# A helical minibinder against an iron-containing redox enzyme family protein

## The target and the starting design

The target was an iron-containing redox enzyme family protein from an unclassified member of the Gemmatimonadota. The sequence used may have been a single domain of it.

Target sequence: MPLQLAPSRGRDRLGGSSQPLERALEGAIMSVQVTPHPAWVAELDATLEPHREAILDTPVIVHASENALINGKIQDFLVAFYPIIRDFPQWLQMLLDRSPEDGKVFFRDNIRVERRHDAMWRAMGDGFNVPRARFQTPEPMIDEVKEFHAYLTEMCRTAPFGEAVSATNYAVEGVAQKISEKALRGLAKNVKIGPRGRWWLEEHAKYDDEHPIHALEIIKGCVQRGEAPKAVTQAAQKSLSYMREAMVATYE

The binder was a 65-residue minibinder built from helices.

Starting binder sequence: DVLEALERFAKANGLDISVVRFLYKFYKYFGPEDVKEFLRYYVKDPELRERILRIFRRAFDDEER

This is the structural model for those sequences.
């Protein structure tokens, strides 16, 4: 059920008013219990930080932050990178299908959120004057996007669960806020792209996204159940390396 | 305003307000046909889809007056 019209029993004896409205007004703070972090979590983040910085230093993000995007290049980037945005819900579906019960709510919610992000990305295309047909008619993926796409697909289909969640939710979603914040330093003042051109970025920059926080708790559970912290770390690190290469190659 | 009216609708009917805020912008940027296509993937009940669409059409038609 994609819209949550009445998951709550609303006006019944359990306290009356709508639960979905109250959760929405409280923002993205989820019900996840954050547990004390084992030492390997600090090592994970220390390993990932240079990769996050390298993504923030890619030409597309630097040019966006300076309001200096090269028009044809940004248009091509938005189309060429789109398969990663478009297919993220399907990777989350693969994870949902094999998730332990305590992760299923997270993946269901995340799928719903990511389906909305597709429309926001296409609205960004409108802002940069990308013909809508370029998003509707599949273009062949360039090699770097294909490699990143194949990596995420393989991880979500067959890798140990904690590695898969690490490569998708923790790595990719975990850097999206910083990307958007940096890009908006320049694009917030770009009157030509308008509100629709900034929608994806504003959603990710201002949103206190609990998804990486919740993903980390899921990964910690997988390590407690026997997955190796080094493998979890390498999966995320490799994901960010593929992401960086795809971002560089699509803005050519 | 239109968004405020839609938020009141969401509150009255137990709808997720973040989804309603998304649909407001989606309708504004892409129009009713794209919203209808989106709803067909995620809302199986056709009566509920039409109810949602009627509320959005009414709210935006009122703004244009």
């Amino acid at each position: 059920m994609p819209l949550q019209l009445a998951p709550s029993r609303g006006r019944d004896r359990l306290g009356g008013s709508s639960q979905p409205l109250e959760r929405a007004l409280e923002g993205a703070i989820m019900s996840v219990q954050v547990t004390p972090h084992p030492a390997w979590v600090a090592e994970l983040d220390a390993t990932l930080e240079p990769h996050r910085e390298a993504i923030l230093d890619t030409p597309v993000i630097v040019h966006a932050s300076e309001n200096a995007l090269i028009n044809g290049k940004i248009q091509d980037f938005l189309v060429a990178f789109y398969p990663i945005i478009r297919d993220f819900p399907q990777w989350l579906q693969m994870l949902l299908d094999r998730s332990p019960e305590d992760g299923k709510v997270f993946f269901r919610d995340n799928i719903r959120v990511e389906r909305r992000h597709d429309a926001m990305w296409r609205a960004m295309g409108d802002g940069f004057n990308v013909p809508r047909a370029r998003f509707q008619t599949p273009e062949p993926m360039i090699d770097e996007v294909k490699e990143f796409h194949a990596y995420l697909t393989e991880m979500c289909r067959t890798a140990p669960f904690g590695e898969a969640v690490s490569a998708t939710n923790y790595a990719v979603e975990g850097v999206a806020q910083k990307i958007s914040e940096k890009a908006l330093r320049g694009l917030a003042k770009n009157v030509k792209i308008g509100p629709r051109g900034r929608w994806w970025l504003e959603e990710h920059a201002k949103y206190d996204d609990e998804h990486p926080i919740h993903a980390l708790e899921i990964i910690k559970g997988c390590v407690q159940r026997g997955e190796a912290p080094k493998a979890v770390t390498q999966a995320a690190q490799k994901s960010l390396s593929y992401m960086r290469e795809a971002m560089v190659a699509t803005y050519e | 305003d239109v968004l405020e009216a839609l938020e009141r609708f969401a509150k009255a009917n137990g709808l997720d307000i973040s989804v309603v805020r998304f649909l407001y912008k989606f309708y504004k940027y892409f129009g009713p046909e794209d919203v209808k296509e989106f709803l067909r993937y995620y809302v199986k009940d056709p009566e509920l889809r039409e109810r949602i669409l009627r509320i959005f059409r009414r709210a935006f038609d009122d703004e244009e007056r």

Everything below, structures and effects alike, was computed from a structural model and not measured; the effects are likely, but unverified.

The starting design laid its second helix against helices of the target. From that helix, Phe22 packed on target residues Arg116, Ala119, Met120 and Trp199, while Lys25 also lay on Trp199 and Phe26 on Ala119. Further along, Tyr29 packed on Arg196 and Trp199, and its backbone hydrogen-bonded to Arg132. Phe30 sat among Arg122, Ala123 and Arg132. Helix 3 added Phe38, against Arg116. The target surface was therefore a mix: small and greasy around Ala119, Met120 and Ala123, aromatic at Trp199, and rich in positively charged arginines around them.

Each step below made one replacement in the running best, meaning the best design up to that point.

## The face of helix 2 and its helix 3 neighbour

A note on Tyr29 to Leu: it was predicted to weaken affinity for the target by a wide margin. Tyr29 sat in helix 2, packed on the target's Arg196 and Trp199, with a backbone hydrogen bond to Arg132. With Leu there, the model no longer settled on a trustworthy placement, so no new contacts could be read. Leu is greasy but has no aromatic ring, and that loss beside Trp199 and Arg196 may have mattered. The starting design remained the running best.

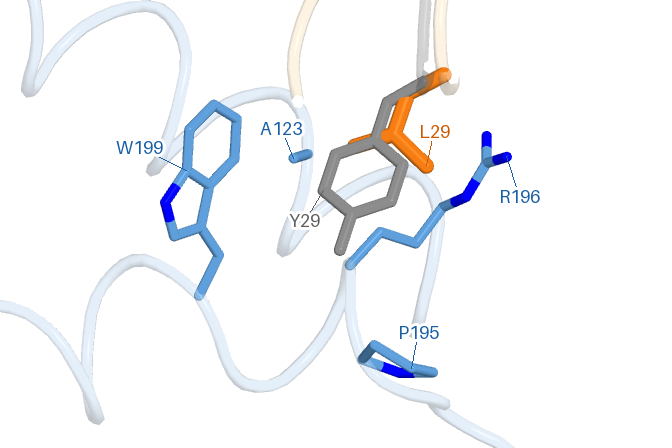
Tyr29 to Leu, laid onto the earlier pose, with the old side chain in gray, the new one in orange and target residues Ala123, Pro195, Arg196 and Trp199 in blue. Each close-up shows one of several predicted models, with close polar atoms joined by dashes; the discussion ignores those that don't recur across predictions.

Versus the running best, Tyr42 to Trp was predicted to bind worse. Tyr42 belonged to helix 3 and had no lasting contact with the target in the starting design. The Trp variant gave no reliable pose either, so the contacts did not explain the drop. The replacement was set aside.

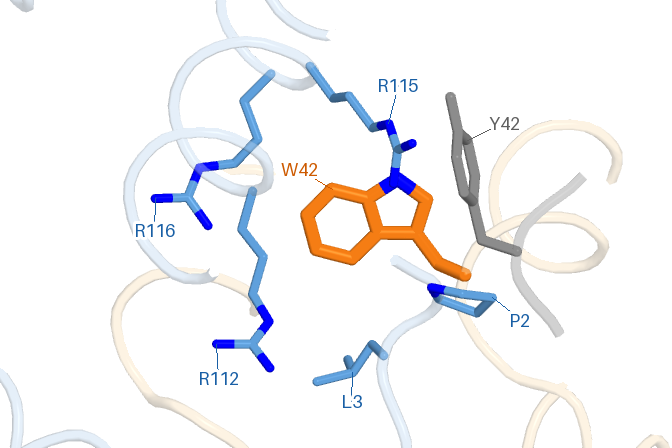
Tyr42 to Trp in the starting design, with target residues Pro2, Leu3, Arg112, Arg115 and Arg116.

The Phe22 to His variant probably bound far less strongly, according to the model. Phe22, in helix 2, had touched more of the target than any other binder side chain, packing on Arg116, Ala119, Met120 and Trp199. Once His took its place, the prediction lost confidence in where the binder sat. His keeps an aromatic ring but is more polar than Phe, which plausibly suited the greasy part of this patch poorly. Phe22 stayed in the running best.

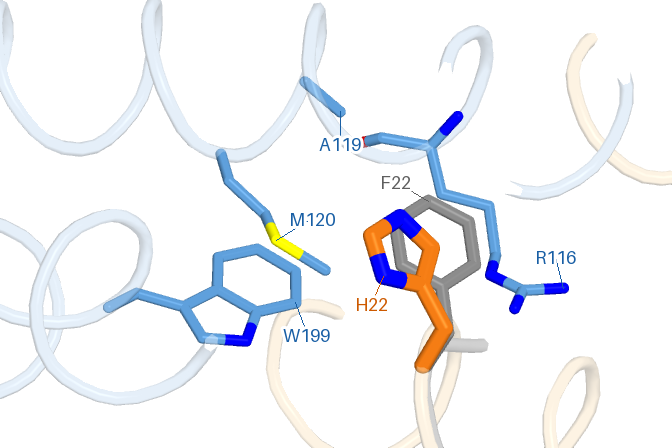
Phe22 to His, laid onto the earlier pose, with target residues Arg116, Ala119, Met120 and Trp199.

Computed Val19 to Asp against the running best; the predicted outcome was positive for binding. Val19, near the start of helix 2, had only grazed the target's Arg116. Asp19 instead formed salt bridges with Arg112 and Arg116, and the likely reason for the gain is its negative charge between two positive residues. The pose also shifted. Ser18 gained a hydrogen bond to Arg116, Phe30 exchanged Arg122 for Asp126, and Phe38 reached Ala119, while the backbone bond from Tyr29 to Arg132 was lost. Asp19 was carried forward in the new running best.

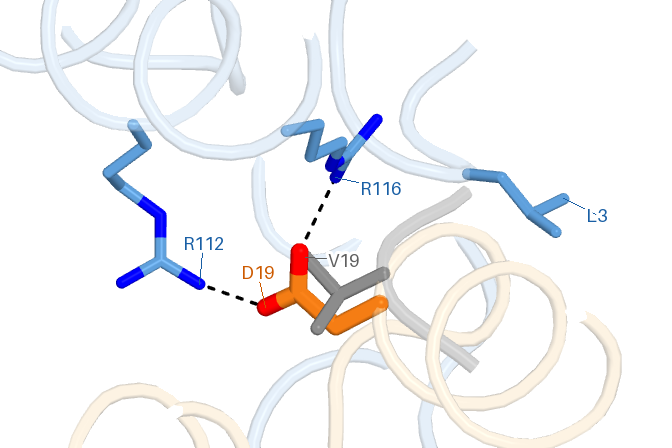
Val19 to Asp, with target residues Leu3, Arg112 and Arg116.

Tagged Phe30 to Tyr; the binder was now expected to bind the target less readily. Phe30, towards the end of helix 2, was packing on the target's Ala123, Asp126 and Arg132. The Tyr variant came back without a dependable pose, so its contacts were unknown. Tyr is Phe with an added hydroxyl, slightly larger and more polar, and this pocket may not have had room for the addition. Phe30 was kept.

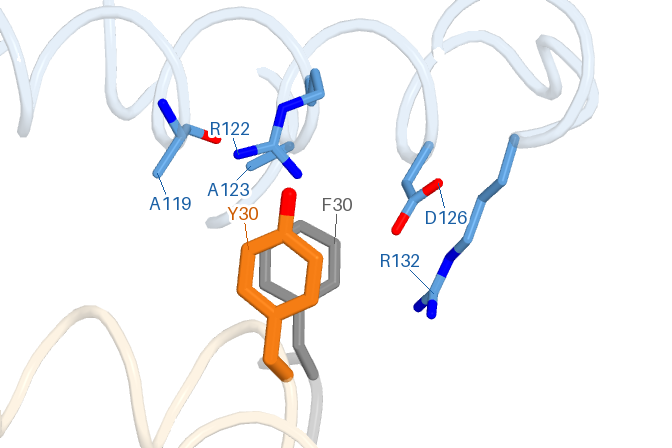
Phe30 to Tyr, laid onto the earlier pose, with target residues Ala119, Arg122, Ala123, Asp126 and Arg132.

A note on Tyr42 to Trp, now in the design carrying Asp19: it was predicted to leave affinity for the target about as it was. In this pose the Tyr42 side chain packed on the target's Arg112 and hydrogen-bonded to that residue's backbone. Trp42 gave up the hydrogen bond but packed on both Arg112 and Arg116. Elsewhere, Tyr29 recovered its backbone bond to Arg132 and Phe30 returned to Arg122, while Phe30 left Asp126 and Phe38 left Ala119. Broader aromatic packing may have offset the lost hydrogen bond. Tyr42 stayed in the running best.

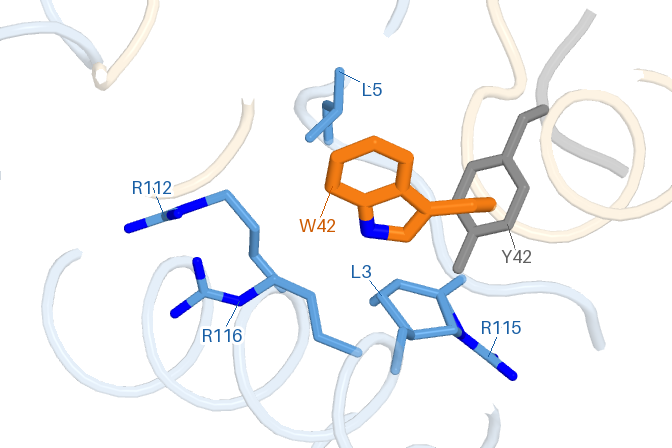
Tyr42 to Trp in the design carrying Asp19, with target residues Leu3, Leu5, Arg112, Arg115 and Arg116.

## Ala119, Trp199 and the arginine pair

Versus the running best, Phe26 to Glu was predicted to bind far worse. Phe26 sat mid-way along helix 2, its ring against the target's Ala119 and Trp199. With Glu there, the model could not place the binder with any assurance. Glu swaps an aromatic ring for a charged chain, a poor match for Ala and Trp neighbours. Phe26 was retained.

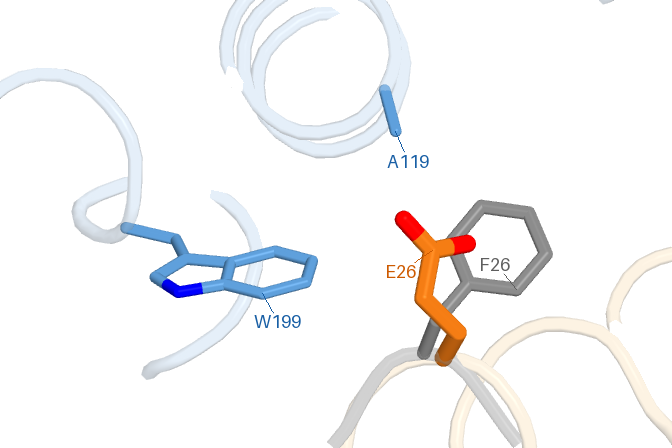
Phe26 to Glu, laid onto the earlier pose, with target residues Ala119 and Trp199.

The Lys25 to Arg variant probably bound about as strongly. Lys25, one position before Phe26, lay along the target's Trp199. Arg25 held that packing and added a salt bridge with Glu202, within a slightly moved pose. Both side chains are long and positively charged, which may be why the exchange changed so little; the extra salt bridge brought no predicted gain. The running best kept Lys25.

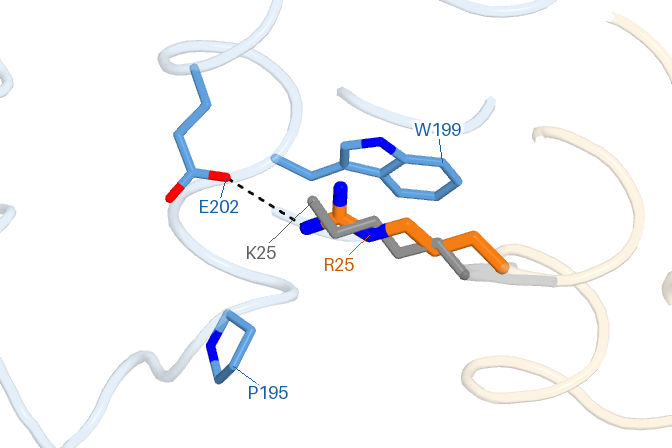
Lys25 to Arg, with target residues Pro195, Trp199 and Glu202.

Computed Asp19 to Tyr against the running best; the predicted outcome was negative for binding. Asp19 had been salt-bridged to the target's Arg112 and Arg116. Tyr19 made only slight contact with the same two arginines, and the binder took up a different pose. Tyr carries no negative charge, so the loss of charge pairing is the likely reason. Asp19 stayed.

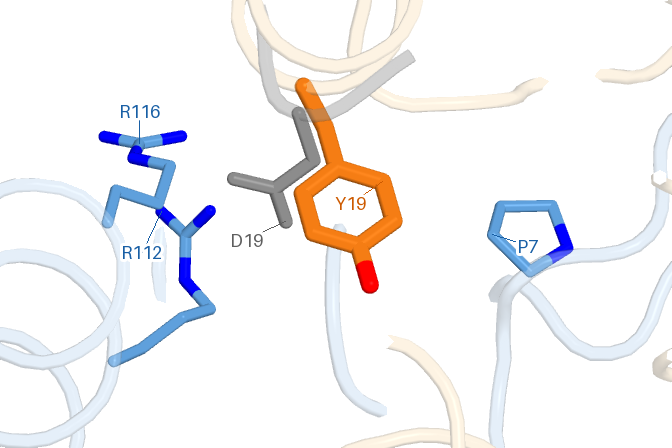
Asp19 to Tyr, with the old binder laid onto the new pose and target residues Pro7, Arg112 and Arg116.

## Helix 1, the start of helix 3 and the Phe30 pocket

Tagged Ala10 to Val; the binder was now expected to bind the target less readily. Ala10 was in helix 1, where it held no stable contact with the target, and Val10 held none either. The pose moved, but the contacts did not account for the result. An effect on the binder's own packing is possible, since Val is bulkier than Ala. Ala10 was kept.

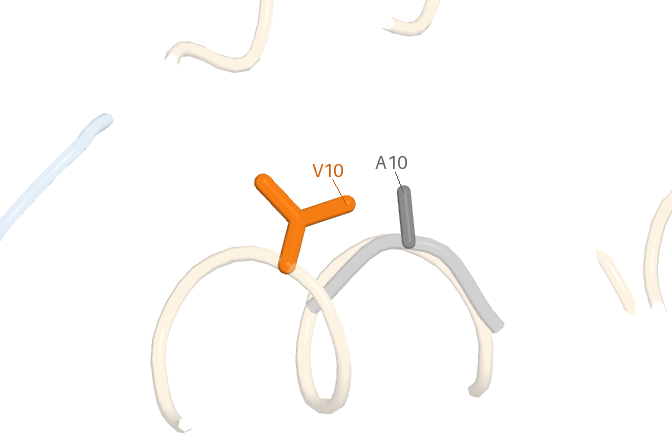
Ala10 to Val, with no target residue close enough to be drawn.

A note on Asp34 to Glu: it was predicted to improve affinity for the target. Asp34, in helix 3, had a salt bridge with the target's Arg132. Glu34 paired with Arg122 instead. As the pose shifted, the backbone of Tyr29 returned to Arg132 and gave up Arg196, Tyr29 stopped packing on Pro195, and Phe30 moved from Asp126 back to Arg122. Glu has the same charge as Asp on a longer chain, which may have let it pair with a different arginine. Glu34 joined Asp19 in the new running best.

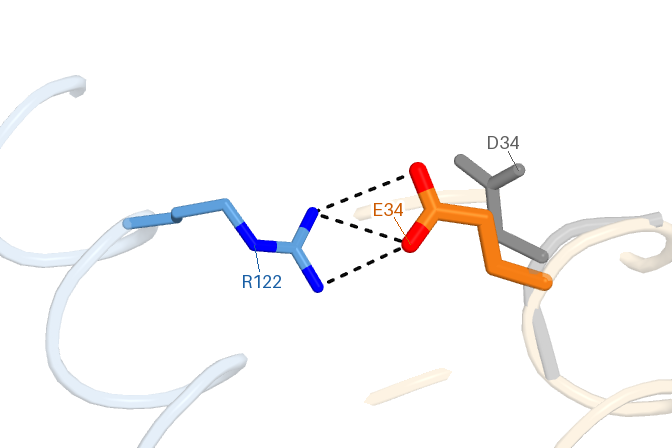
Asp34 to Glu, with the old binder laid onto the new pose and target residue Arg122.

Versus the running best, Phe30 to Trp was predicted to bind far worse. Phe30 was now packed on the target's Arg122, Ala123 and Arg132. The Trp variant yielded no pose worth reading in detail. Like Tyr, Trp is larger than Phe, so the earlier inference of limited room at this position still fitted. Phe30 was kept again.

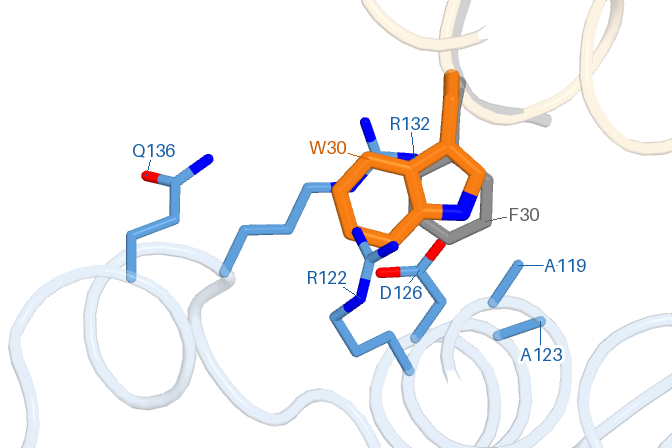
Phe30 to Trp, laid onto the earlier pose, with target residues Ala119, Arg122, Ala123, Asp126, Arg132 and Gln136.

## The outer positions and a return to helix 2

The Arg58 to Tyr variant probably bound about as strongly. Arg58 was in helix 4, with no settled contact to the target, and Tyr58 made none either, although the pose shifted. A position that does not engage the target would be expected to tolerate such a change. Arg58 remained in the running best.

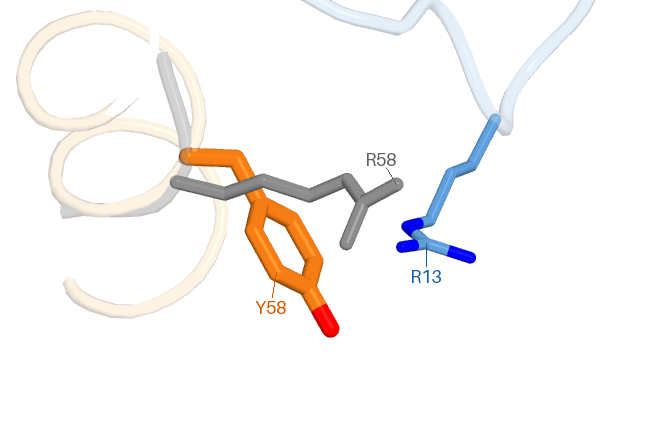
Arg58 to Tyr, with the old binder laid onto the new pose and target residue Arg13.

Computed Tyr41 to Gly against the running best; the predicted outcome was positive for binding. Tyr41, in helix 3, had packed on the target's Arg115. Gly41, with no side chain to offer, made no lasting contact, and after the shift in pose the neighbouring Tyr42 also lost its hydrogen bond to the backbone of Arg112. On contacts alone this should have hurt, so they did not explain the gain. Gly41 nonetheless entered the running best alongside Asp19 and Glu34.

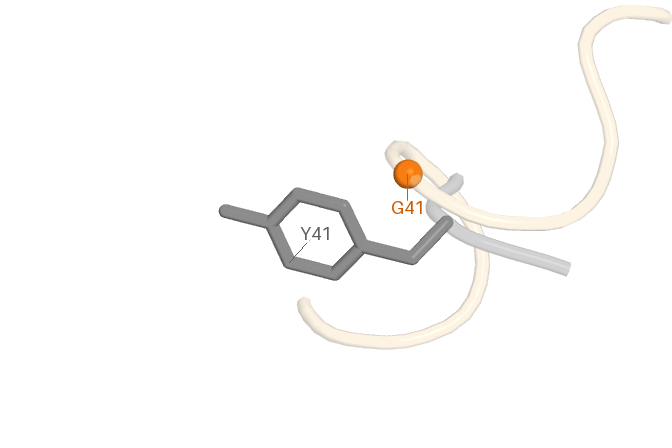
Tyr41 to Gly, with the old binder laid onto the new pose and no target residue close enough to be drawn.

Tagged Asn13 to Tyr; the binder was now expected to bind the target about as before. Asn13, in helix 1, had no steady partner on the target, and Tyr13 only brushed Leu5. The pose moved towards the target's first residues: Asp19 packed on Leu3 rather than Arg112, and Tyr42 packed on Pro2 and formed a backbone-to-backbone hydrogen bond with Leu3. These gains and losses may simply have balanced. Asn13 stayed.

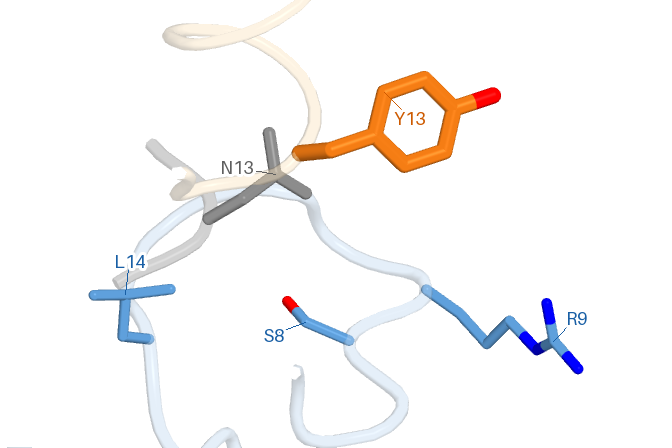
Asn13 to Tyr, with target residues Ser8, Arg9 and Leu14.

A note on Phe26 to Tyr: it was predicted to improve affinity for the target. Phe26 had been packing on the target's Ala119, and Tyr26 did the same in a shifted pose. The listed contact was unchanged, so it did not explain the gain. Tyr does keep the aromatic ring that Glu lacked here, which may be why this replacement was tolerated. Tyr26 was carried into the running best.

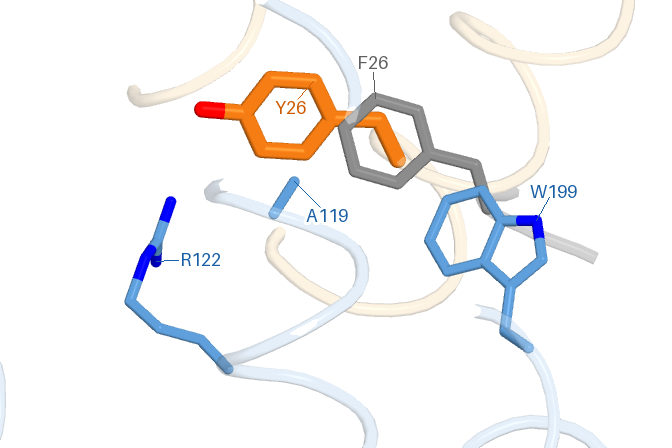
Phe26 to Tyr, with target residues Ala119, Arg122 and Trp199.

## The best design

The overall best design combined Val19 to Asp, Asp34 to Glu, Tyr41 to Gly and Phe26 to Tyr. It was predicted to bind far better than the starting design, with a confidently modelled interface.

Final binder sequence: DVLEALERFAKANGLDISDVRFLYKYYKYFGPEEVKEFLRGYVKDPELRERILRIFRRAFDDEER

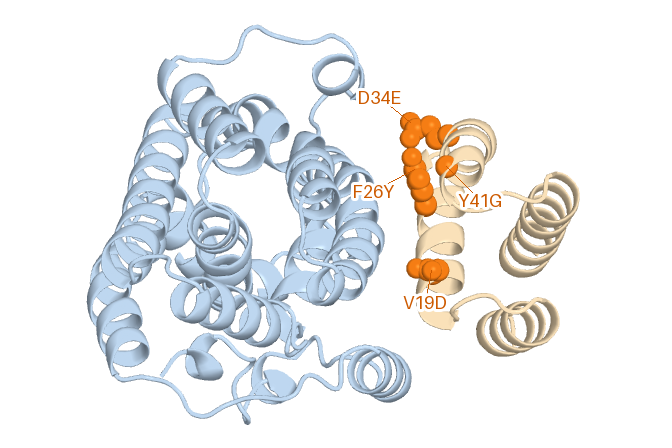
The whole final complex, with the target in pale blue, the binder in pale orange and the side chains that differ from the start as orange spheres.

## What this target wants from a binder

The predictions favored a binder whose helix 2 carried most of the interface. Its centre called for aromatic side chains. Phe suited position 22, against Arg116, Ala119, Met120 and Trp199, and the more polar His did not. Position 26 needed a ring beside Ala119, with Tyr preferred to Phe and the charged Glu strongly disfavored. Tyr suited position 29, near Arg196 and Trp199, where Leu was a poor substitute. Position 30 favored Phe specifically, and the larger Tyr and Trp were both best avoided. Position 25 accepted either Lys or Arg over Trp199.

Around that core, the target's arginines favored negative charge. Asp at position 19 paired with Arg112 and Arg116, and both Val and Tyr did worse there. Glu at position 34 was preferred to Asp, pairing with Arg122.

Other positions left more doubt. Trp at position 42 looked worse in the starting design but equal to Tyr once Asp19 was present, so its value seemed to depend on the surrounding design. Gly was favored over Tyr at position 41 for reasons the contacts did not show. Tyr at positions 13 and 58 brought no predicted benefit, while Val at position 10 was disfavored even though that residue did not touch the target. A replacement away from the interface was therefore not automatically harmless.